Editing a nanobody against a beta-lactamase hydrolase-like protein

The surface this nanobody initially covers is mostly one side of the helix near the target's C-terminus, where leucines alternate with the amide side chains of asparagine and glutamine, together with an isoleucine from a neighboring helix. The target is a beta-lactamase hydrolase-like protein with a phosphatase-like domain, and the sequence may represent just one domain. All structures and binding outcomes here come from computation, not measurement.

Target: MHARPVTEHYHVTGQLKPQDMAEVASAGYKAVICMRPDGEGFFQPKFGDIEQAAKAAGLGCHYLPVGGNHSPITQAPKLKQILKETEGPVLAFCASGGRCANLYQLALQAG

Starting nanobody: QVQLQESGGGLVQPGGSLRLSCAASGDISNVFSYGWYRQAPGHQRELVAVKFSNGFAAYTESVKGRFTISRDNARKMVYLQMNSLKPEDTAVYYCNARRRLGGVSGFGTESYWGQGTQVTVSS

The two are predicted to dock like this:
């Protein structure tokens, strides 16, 4: 996986697979956030499978979909809360990581 | 310091259009977002639209497809094009700019506000 930092505490990447969760944990991340709504892409792993693998690897795991019926405005405060609750670096993913980076900018805007 | 001055408000019929303008001046080099907020009597100020320095824009659901935020960096202007206006859009509209706090360790931001411009949509 090719994670890139938005901040020291918040990194973003493209689509992850359940098989990647052990590597994510070994890299020192404390949680993953899935921002890609289920069913968005052909052959996209379901969040439930990501969640199972993340838990097995000892990671926190959050479903925070962005796009479609999930407005960035509504979702940004939820990201802020997840980051406040997590002691350590967090890895968020969507298709390419772009939505994850943009949502962080909105979280700075949101009260 | 960032100074913001709105203009372009007024009275318009339902279905009409207005373009709000916001002139930005001062130390704007570290502004990461410009936004428009609105406040109707008896309501809290709410975000309407925001545009970030990377080009990302976000809109509250009630204005999606009708309002467009844009910037002219050379003229230091921020605009809100408002089409298909409804009586529910009646409010004072405020320009907002946000800077990252300086340097070093903070994820905090500073907000700067204009004085507001009244938009009234009434038949």
């Amino acid at each position: 996986m090719h994670a890139r930092p938005v901040t020291e505490h918040y990194h973003v990447t493209g689509q992850l697979k359940p098989q990647d969760m052990a590597e994510v944990a070994s890299a020192g991340y404390k949680a993953v956030i899935c921002m890609r709504p289920d069913g968005e892409g052909f052959f996209q792993p379901k969040f439930g499978d990501i969640e199972q693998a993340a838990k097995a690897a000892g990671l926190g795991c959050h479903y925070l979909p962005v796009g479609g019926n999930h407005s960035p405005i509504t979702q940004a405060p939820k990201l802020k809360q997840i980051l406040k609750e997590t002691e350590g670096p967090v890895l968020a993913f969507c298709a390419s990581g772009g939505r994850c980076a943009n949502l962080y900018q909105l979280a700075l805007q949101a009260g | 310091q960032v100074q913001l001055q709105e203009s372009g408000g007024g009275l318009v019929q339902p279905g009409g259009s207005l373009r709000l303008s916001c002139a930005a001046s001062g130390d704007i080099s570290n502004v990461f977002s410009y936004g428009w907020y609105r406040q109707a009597p008896g309501h809290q100020r709410e975000l309407v639209a925001v545009k970030f320095s990377n080009g990302f824009a976000a809109y509250t659901e009630s204005v999606k497809g009708r309002f467009t935020i844009s910037r002219d960096n050379a003229r230091k202007m921020v605009y809100l094009q408002m089409n298909s206006l409804k009586p529910e859009d009646t409010a004072v509209y405020y320009c907002n700019a946000r800077r990252r706090l300086g340097g070093v360790s903070g994820f905090g931001t500073e907000s700067y506000w204009g004085q507001g411009t009244q938009v009234t949509v009434s038949s």

Numbering runs sequentially along each chain, without an antibody numbering scheme. Edits are always to the binder, and each round is compared with the baseline, the best design so far.

At the start, target Q109 is a hub: binder S33, Y37, N96 and R98 hydrogen-bond to it, while V50 and F52 lie against it. Binder F32, R100 and T109 cover target L108. CDR2 meets target N102, Q105 and L106, and binder L47 and A58 rest on target I73.

Round 1 tries S33→T + F56→W, and predicted affinity falls sharply. In the baseline, S33 in CDR1 hydrogen-bonds to target Q109 and F56 in CDR2 rests on target N102. Threonine keeps the hydroxyl but adds a methyl, and tryptophan enlarges the ring, so crowding is possible at either site. The variant has no reliable pose in which to check this.

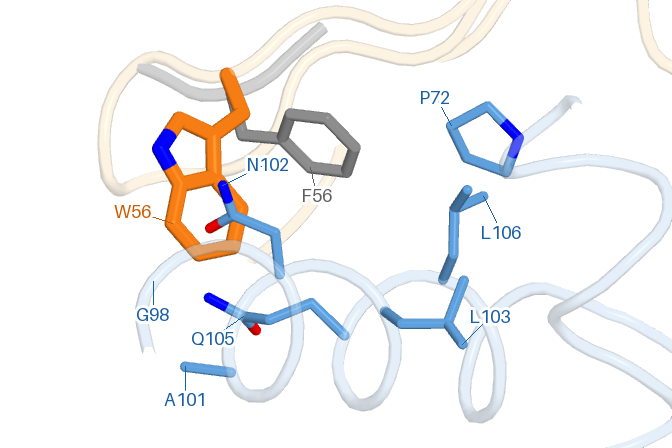
F56→W laid onto the baseline pose near target N102, Q105 and L106, with the old side chain gray, the new one orange and target residues blue. Dashes in these pictures mark polar contacts in a single prediction; the description keeps to bonds found in a majority of the models.

Round 2, S33→G + N54→Y + F56→Y, is predicted to bind much worse. Glycine removes the hydroxyl that bonds to target Q109, and a bulky ring replaces N54 in CDR2, a hydrogen-bond partner of target N102. Losing those polar groups may matter, but the binder's placement is too uncertain to assign blame.

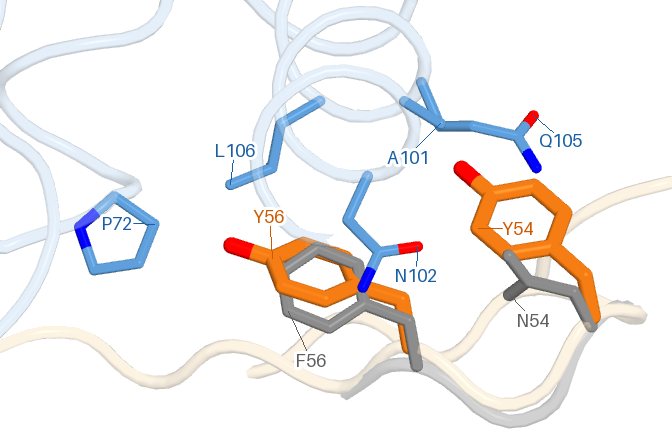
N54→Y and F56→Y laid onto the baseline pose beside target N102, Q105 and L106.

Round 3 makes F107→L + T109→Y in CDR3 and is predicted to impair binding severely. Binder F107 only grazes target Y104 and L108, and leucine offers less surface still. Tyrosine needs far more room than the threonine sitting against target L108. Both are plausible costs, though no dependable complex emerges.

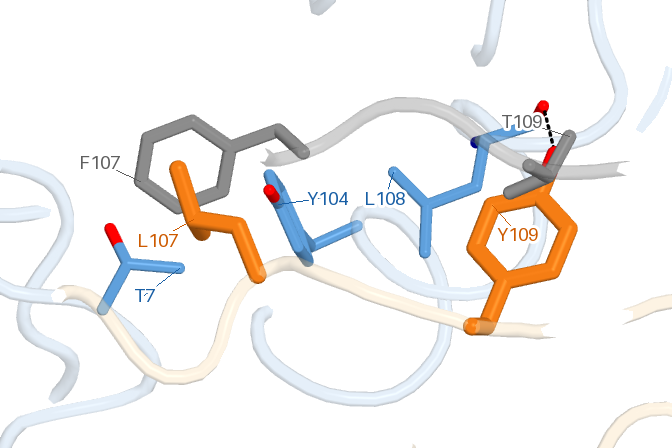
F107→L and T109→Y with target T7, Y104 and L108.

In round 4, N54→I + F56→L + F107→W, predicted affinity again falls steeply. Isoleucine cannot reproduce the hydrogen bond to target N102, and leucine removes the flat ring lying on that residue. With the pose unresolved, the larger ring at binder position 107 cannot be judged separately.

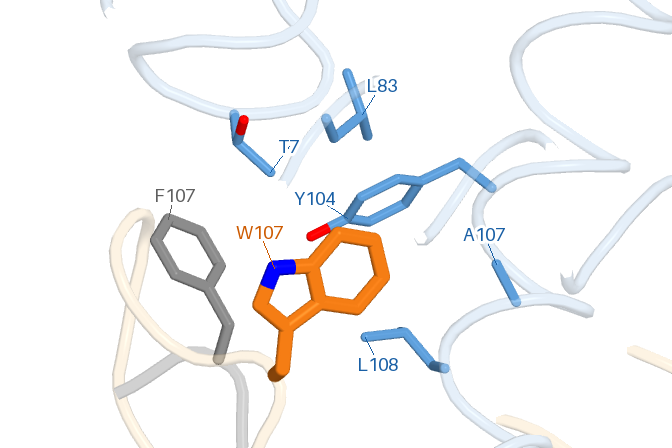
F107→W with target T7, L83, Y104, A107 and L108.

With S33→G + Y59→V, round 5 is predicted to bind worse. The serine's bond to target Q109 is again impossible, while Y59 in CDR2 has only a marginal contact with target I73 to lose. Glycine could also loosen CDR1, but no trustworthy pose supports either explanation.

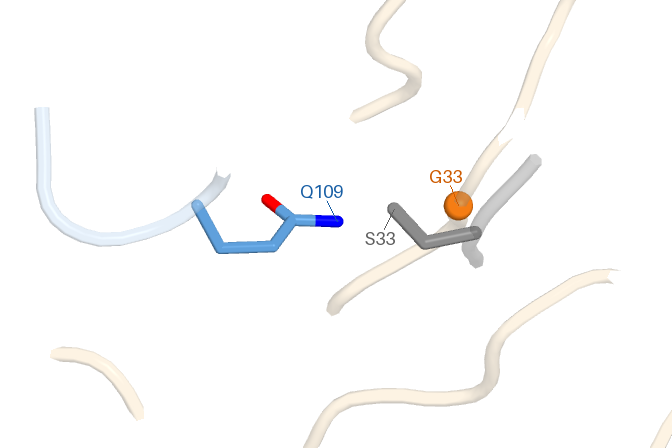
S33→G beside target Q109.

Round 6 introduces A58→F + S111→A, and predicted affinity falls a long way. The methyl of A58 in CDR2 fits against target I73 and L106, whereas S111 in CDR3 has no stable contact. A phenyl ring suits those hydrophobic neighbors chemically but may be too large for the space. This is an inference, since the variant is not placed with confidence.

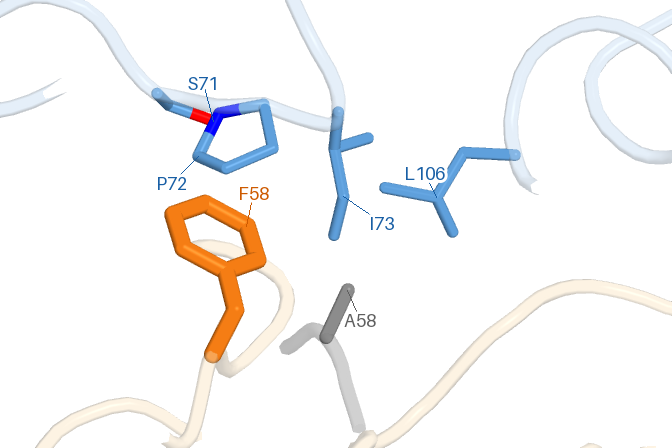
A58→F with target S71, P72, I73 and L106.

For round 7, F107→W + T109→R is predicted to impair binding. Tryptophan enlarges a ring that only brushes target Y104 and L108, and arginine puts a long, charged chain where threonine meets the nonpolar L108. That mismatch is a possible cause, although the docking is uncertain and the edits are not separated.

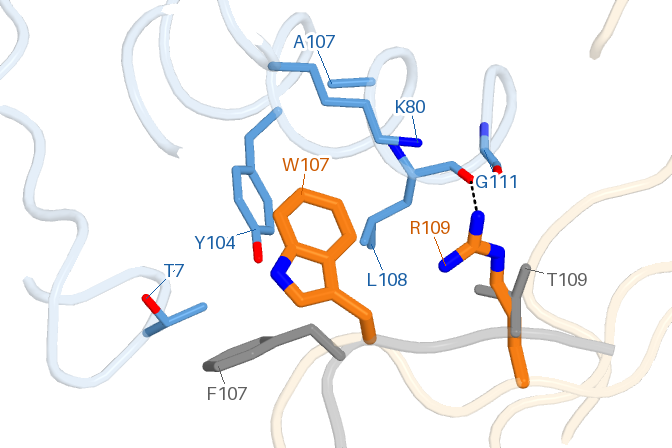
F107→W and T109→R with target K80, Y104, A107 and L108.

Round 8, F52→N + Y59→L, is predicted to bind far worse. F52 in CDR2 spans target Q105, L106 and Q109, while binder Y59 hardly reaches target I73. A small amide cannot cover the helix as a phenyl ring does, making F52→N the likelier culprit, though the new contacts cannot be read reliably.

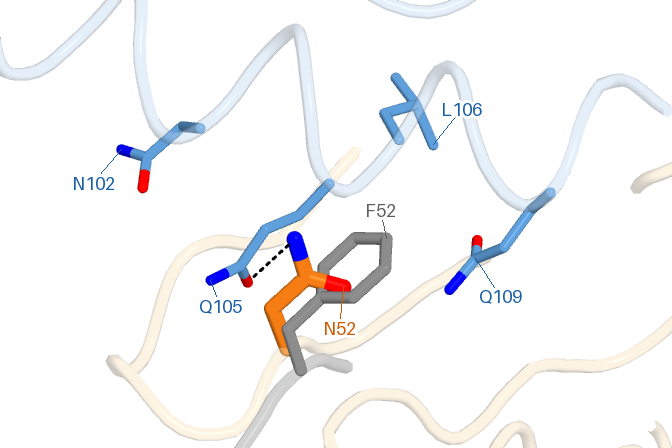
F52→N with target N102, Q105, L106 and Q109.

Round 9 combines F52→Q + N54→S + R98→D, and predicted affinity falls heavily. The ring at binder position 52 is lost again, and the partner of target N102 is shortened. R98 in CDR3 lies along target Q109 and bonds to its backbone, whereas aspartate is short and cannot donate a hydrogen bond from its charged side chain. No convincing pose results, and the starting design remains the baseline.

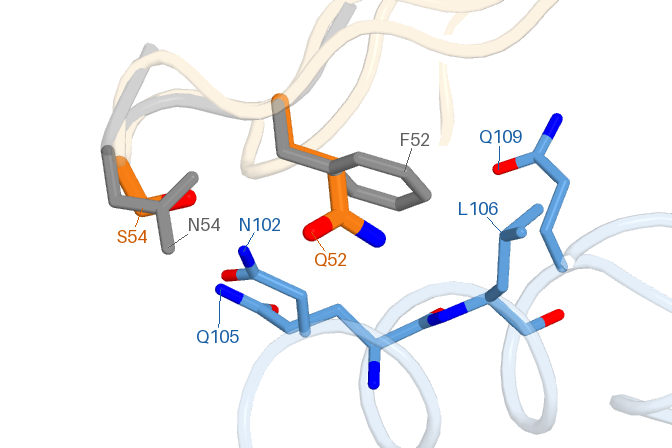
F52→Q and N54→S laid onto the baseline pose near target N102, Q105, L106 and Q109.

In round 10, N54→T + S105→E + F107→W is predicted to improve binding greatly. Where F107 skimmed the surface, binder W107 settles among target L83, Y104, A107 and L108 and against K80 and K84, whose long carbon chains can flank an aromatic ring. Binder S105 had no lasting contact, but E105 reaches the target's N-terminal region, lying on T7 and E8 and hydrogen-bonding to H9 and the backbone of E8. It does so despite the like charge of target E8. Binder T54 trades the bond to target N102 for contact with target Q105, and binder N96 loses its bond to target Q109.

The broader CDR3 footprint probably explains the gain. Tryptophan also appears in the unfavorable rounds 4 and 7, so its value may depend on the accompanying edits. All three edits enter the baseline.

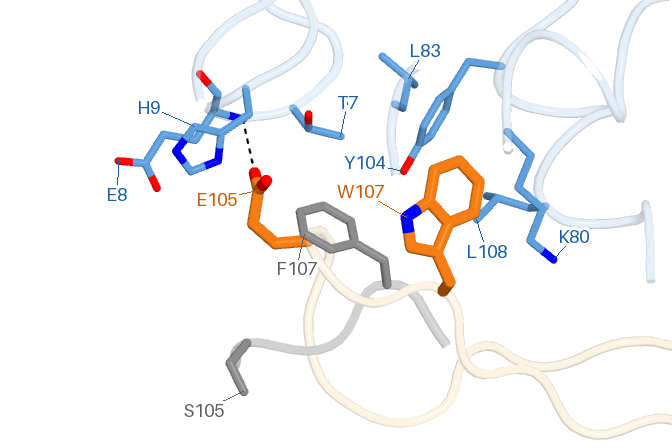
F107→W and S105→E with target T7, E8, H9, K80, L83, Y104 and L108.

Round 11 tests Y59→V + N96→D + T109→I and is predicted to bind much worse. In the new baseline these binder residues only lightly touch target I73, Q109 and L108, respectively, so lost contacts explain little. A negative charge near the crowded Q109 site may be costly, but the pose is too doubtful to tell.

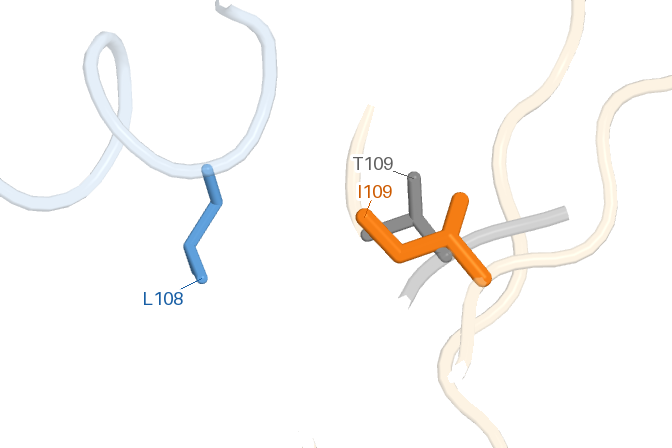
T109→I laid onto the baseline pose beside target L108.

Round 12 makes R98→K + V104→S, both in CDR3, and predicted affinity rises. Lysine keeps arginine's positive charge, its packing on target Q109 and its bond to that residue's backbone, while giving up a bond to the side chain. Binder S104, like the valine, stays at the fringe near target T7 and Y104. Elsewhere, binder F32 gains contact with target Q109, binder R100 bonds to target Y104 and binder T109 settles back on target L108, while binder S33 loses its bond to Q109. The benefit may come from this small reseating of the interface. Both edits are kept.

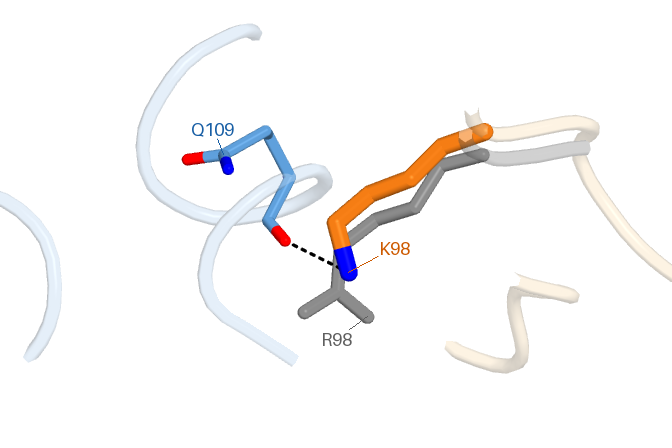
R98→K beside target Q109.

With F32→W + Y59→I in round 13, predicted affinity falls markedly. F32 in CDR1 covers target L108 and Q109. Tryptophan keeps L108 and adds packing and a hydrogen bond to target Q105, but leaves Q109. Binder R100 loses its bond to target Y104, and binder E105 and T109 lose their packing on target E8 and L108. Binder I59 is as peripheral as the tyrosine, so the larger ring at 32 may be gaining a local bond at the expense of CDR3's fit.

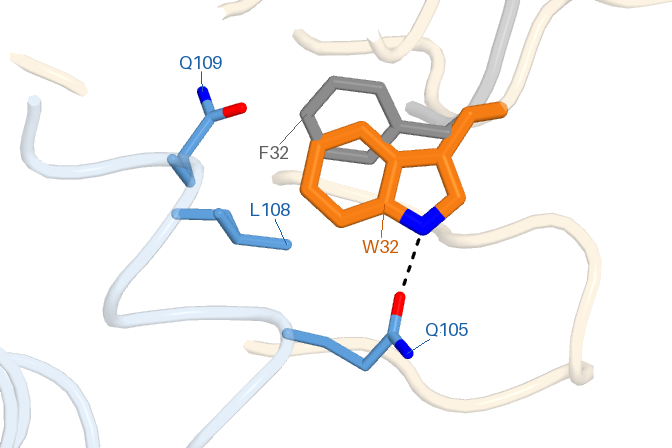
F32→W with target Q105, L108 and Q109.

Round 14, E105→Q + T109→Y, is predicted to impair binding strongly. Binder E105 now hydrogen-bonds to target T7, H9 and the backbone of E8. Glutamine would remove the repulsion from E8, but it is a weaker acceptor than a carboxylate. Tyrosine at binder position 109 also accompanies the large loss in round 3, so either edit could be responsible, and there is no credible pose to distinguish them.

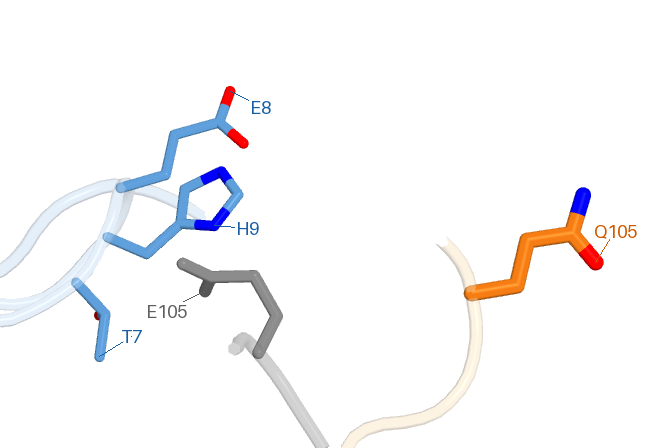
E105→Q laid onto the baseline pose near target T7, E8 and H9.

Round 15 tries N30→S in CDR1 + S53→T in CDR2 and is predicted to bind better. Neither position holds a steady contact with the target before or after, so the contacts do not explain the gain. An effect on loop shape is conceivable. Both edits join the baseline.

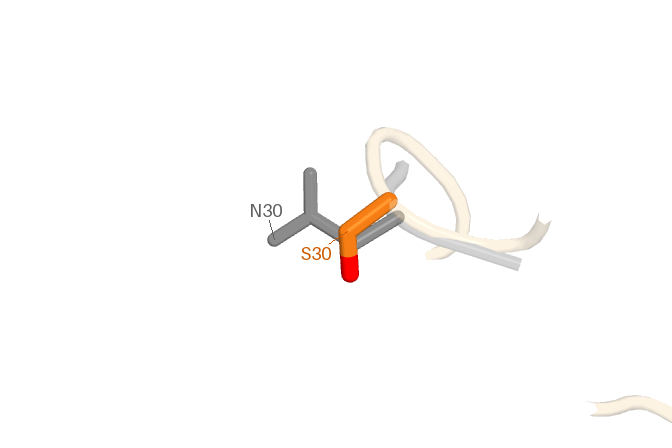
N30→S, with no target residue close enough to be drawn.

In round 16, Y59→S + K98→I + S104→Y, predicted affinity falls. The new tyrosine at binder position 104 lies on target T7 and E8, where serine barely reached the surface, and binder T54 gains packing and a hydrogen bond with target Q105. Binder S59 stays marginal near target I73. Binder I98 still rests on target Q109, as lysine does in this baseline, but lacks its charge and reach, which may matter. The added contacts do not account for the loss.

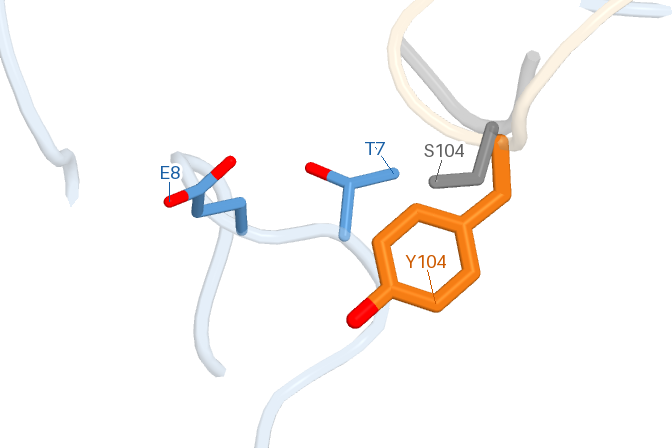
S104→Y with target T7 and E8.

Round 17 makes Y59→I + T109→N, and predicted affinity is essentially unchanged. Binder N109 replaces threonine's packing on target L108 with hydrogen bonds to the backbone of L108 and Q109, while binder R100 loses its bond to target Y104. These changes may cancel. Binder I59 still only grazes target I73, and its tolerance here points toward F32→W as the problem in round 13. The baseline stays as it is.

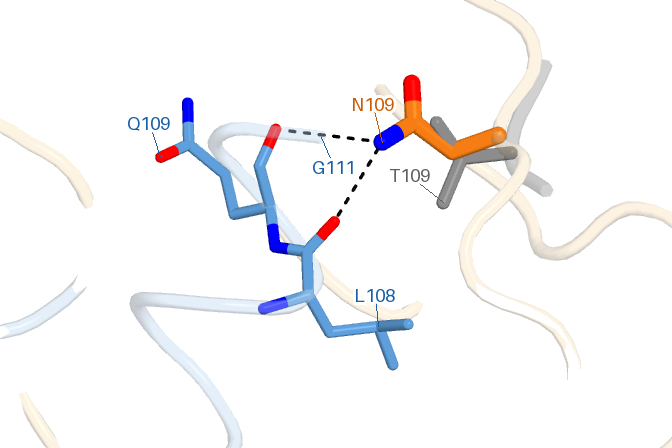
T109→N with target L108, Q109 and G111.

The best design overall is that of round 15, carrying N30→S + S53→T + N54→T + R98→K + V104→S + S105→E + F107→W. It has a confidently modelled interface and is predicted to bind far better than the start.

Final nanobody: QVQLQESGGGLVQPGGSLRLSCAASGDISSVFSYGWYRQAPGHQRELVAVKFTTGFAAYTESVKGRFTISRDNARKMVYLQMNSLKPEDTAVYYCNAKRRLGGSEGWGTESYWGQGTQVTVSS

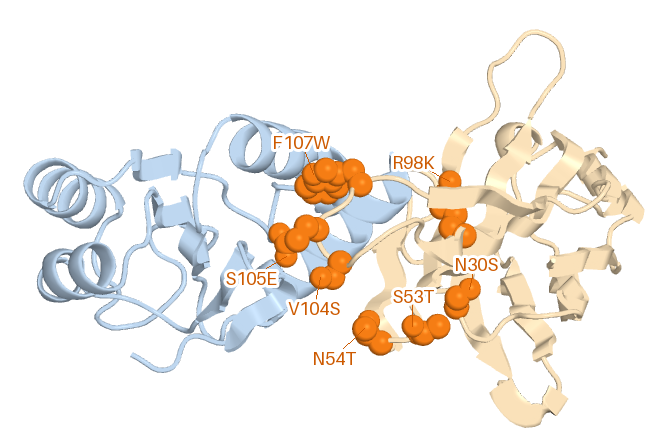
The whole final complex, with the target pale blue, the binder pale orange and side chains that differ from the start as orange spheres.

The predictions favor a binder that covers the target's C-terminal helix and extends CDR3 beyond it. Along the helix, they favor phenylalanines at binder positions 32, 52 and 56, a small residue at 58 against target I73 and L106, and long, positive side chains at 98 and 100 beside target Q109 and Y104. Binder Y37 and V50, never edited, complete the Q109 site. The extension pairs a large aromatic at binder position 107, in the patch around target L83 and Y104, with a hydrogen-bond acceptor at 105, here glutamate, facing target T7, E8 and H9. Binder position 109 accommodates threonine or asparagine.

The predictions disfavor variants with extra bulk at binder positions 32, 56, 58 or 109, a polar replacement at 52, or aspartate at 96 or 98 beside target Q109. Because every round combines edits, these preferences rest on combinations and remain tentative for any single residue.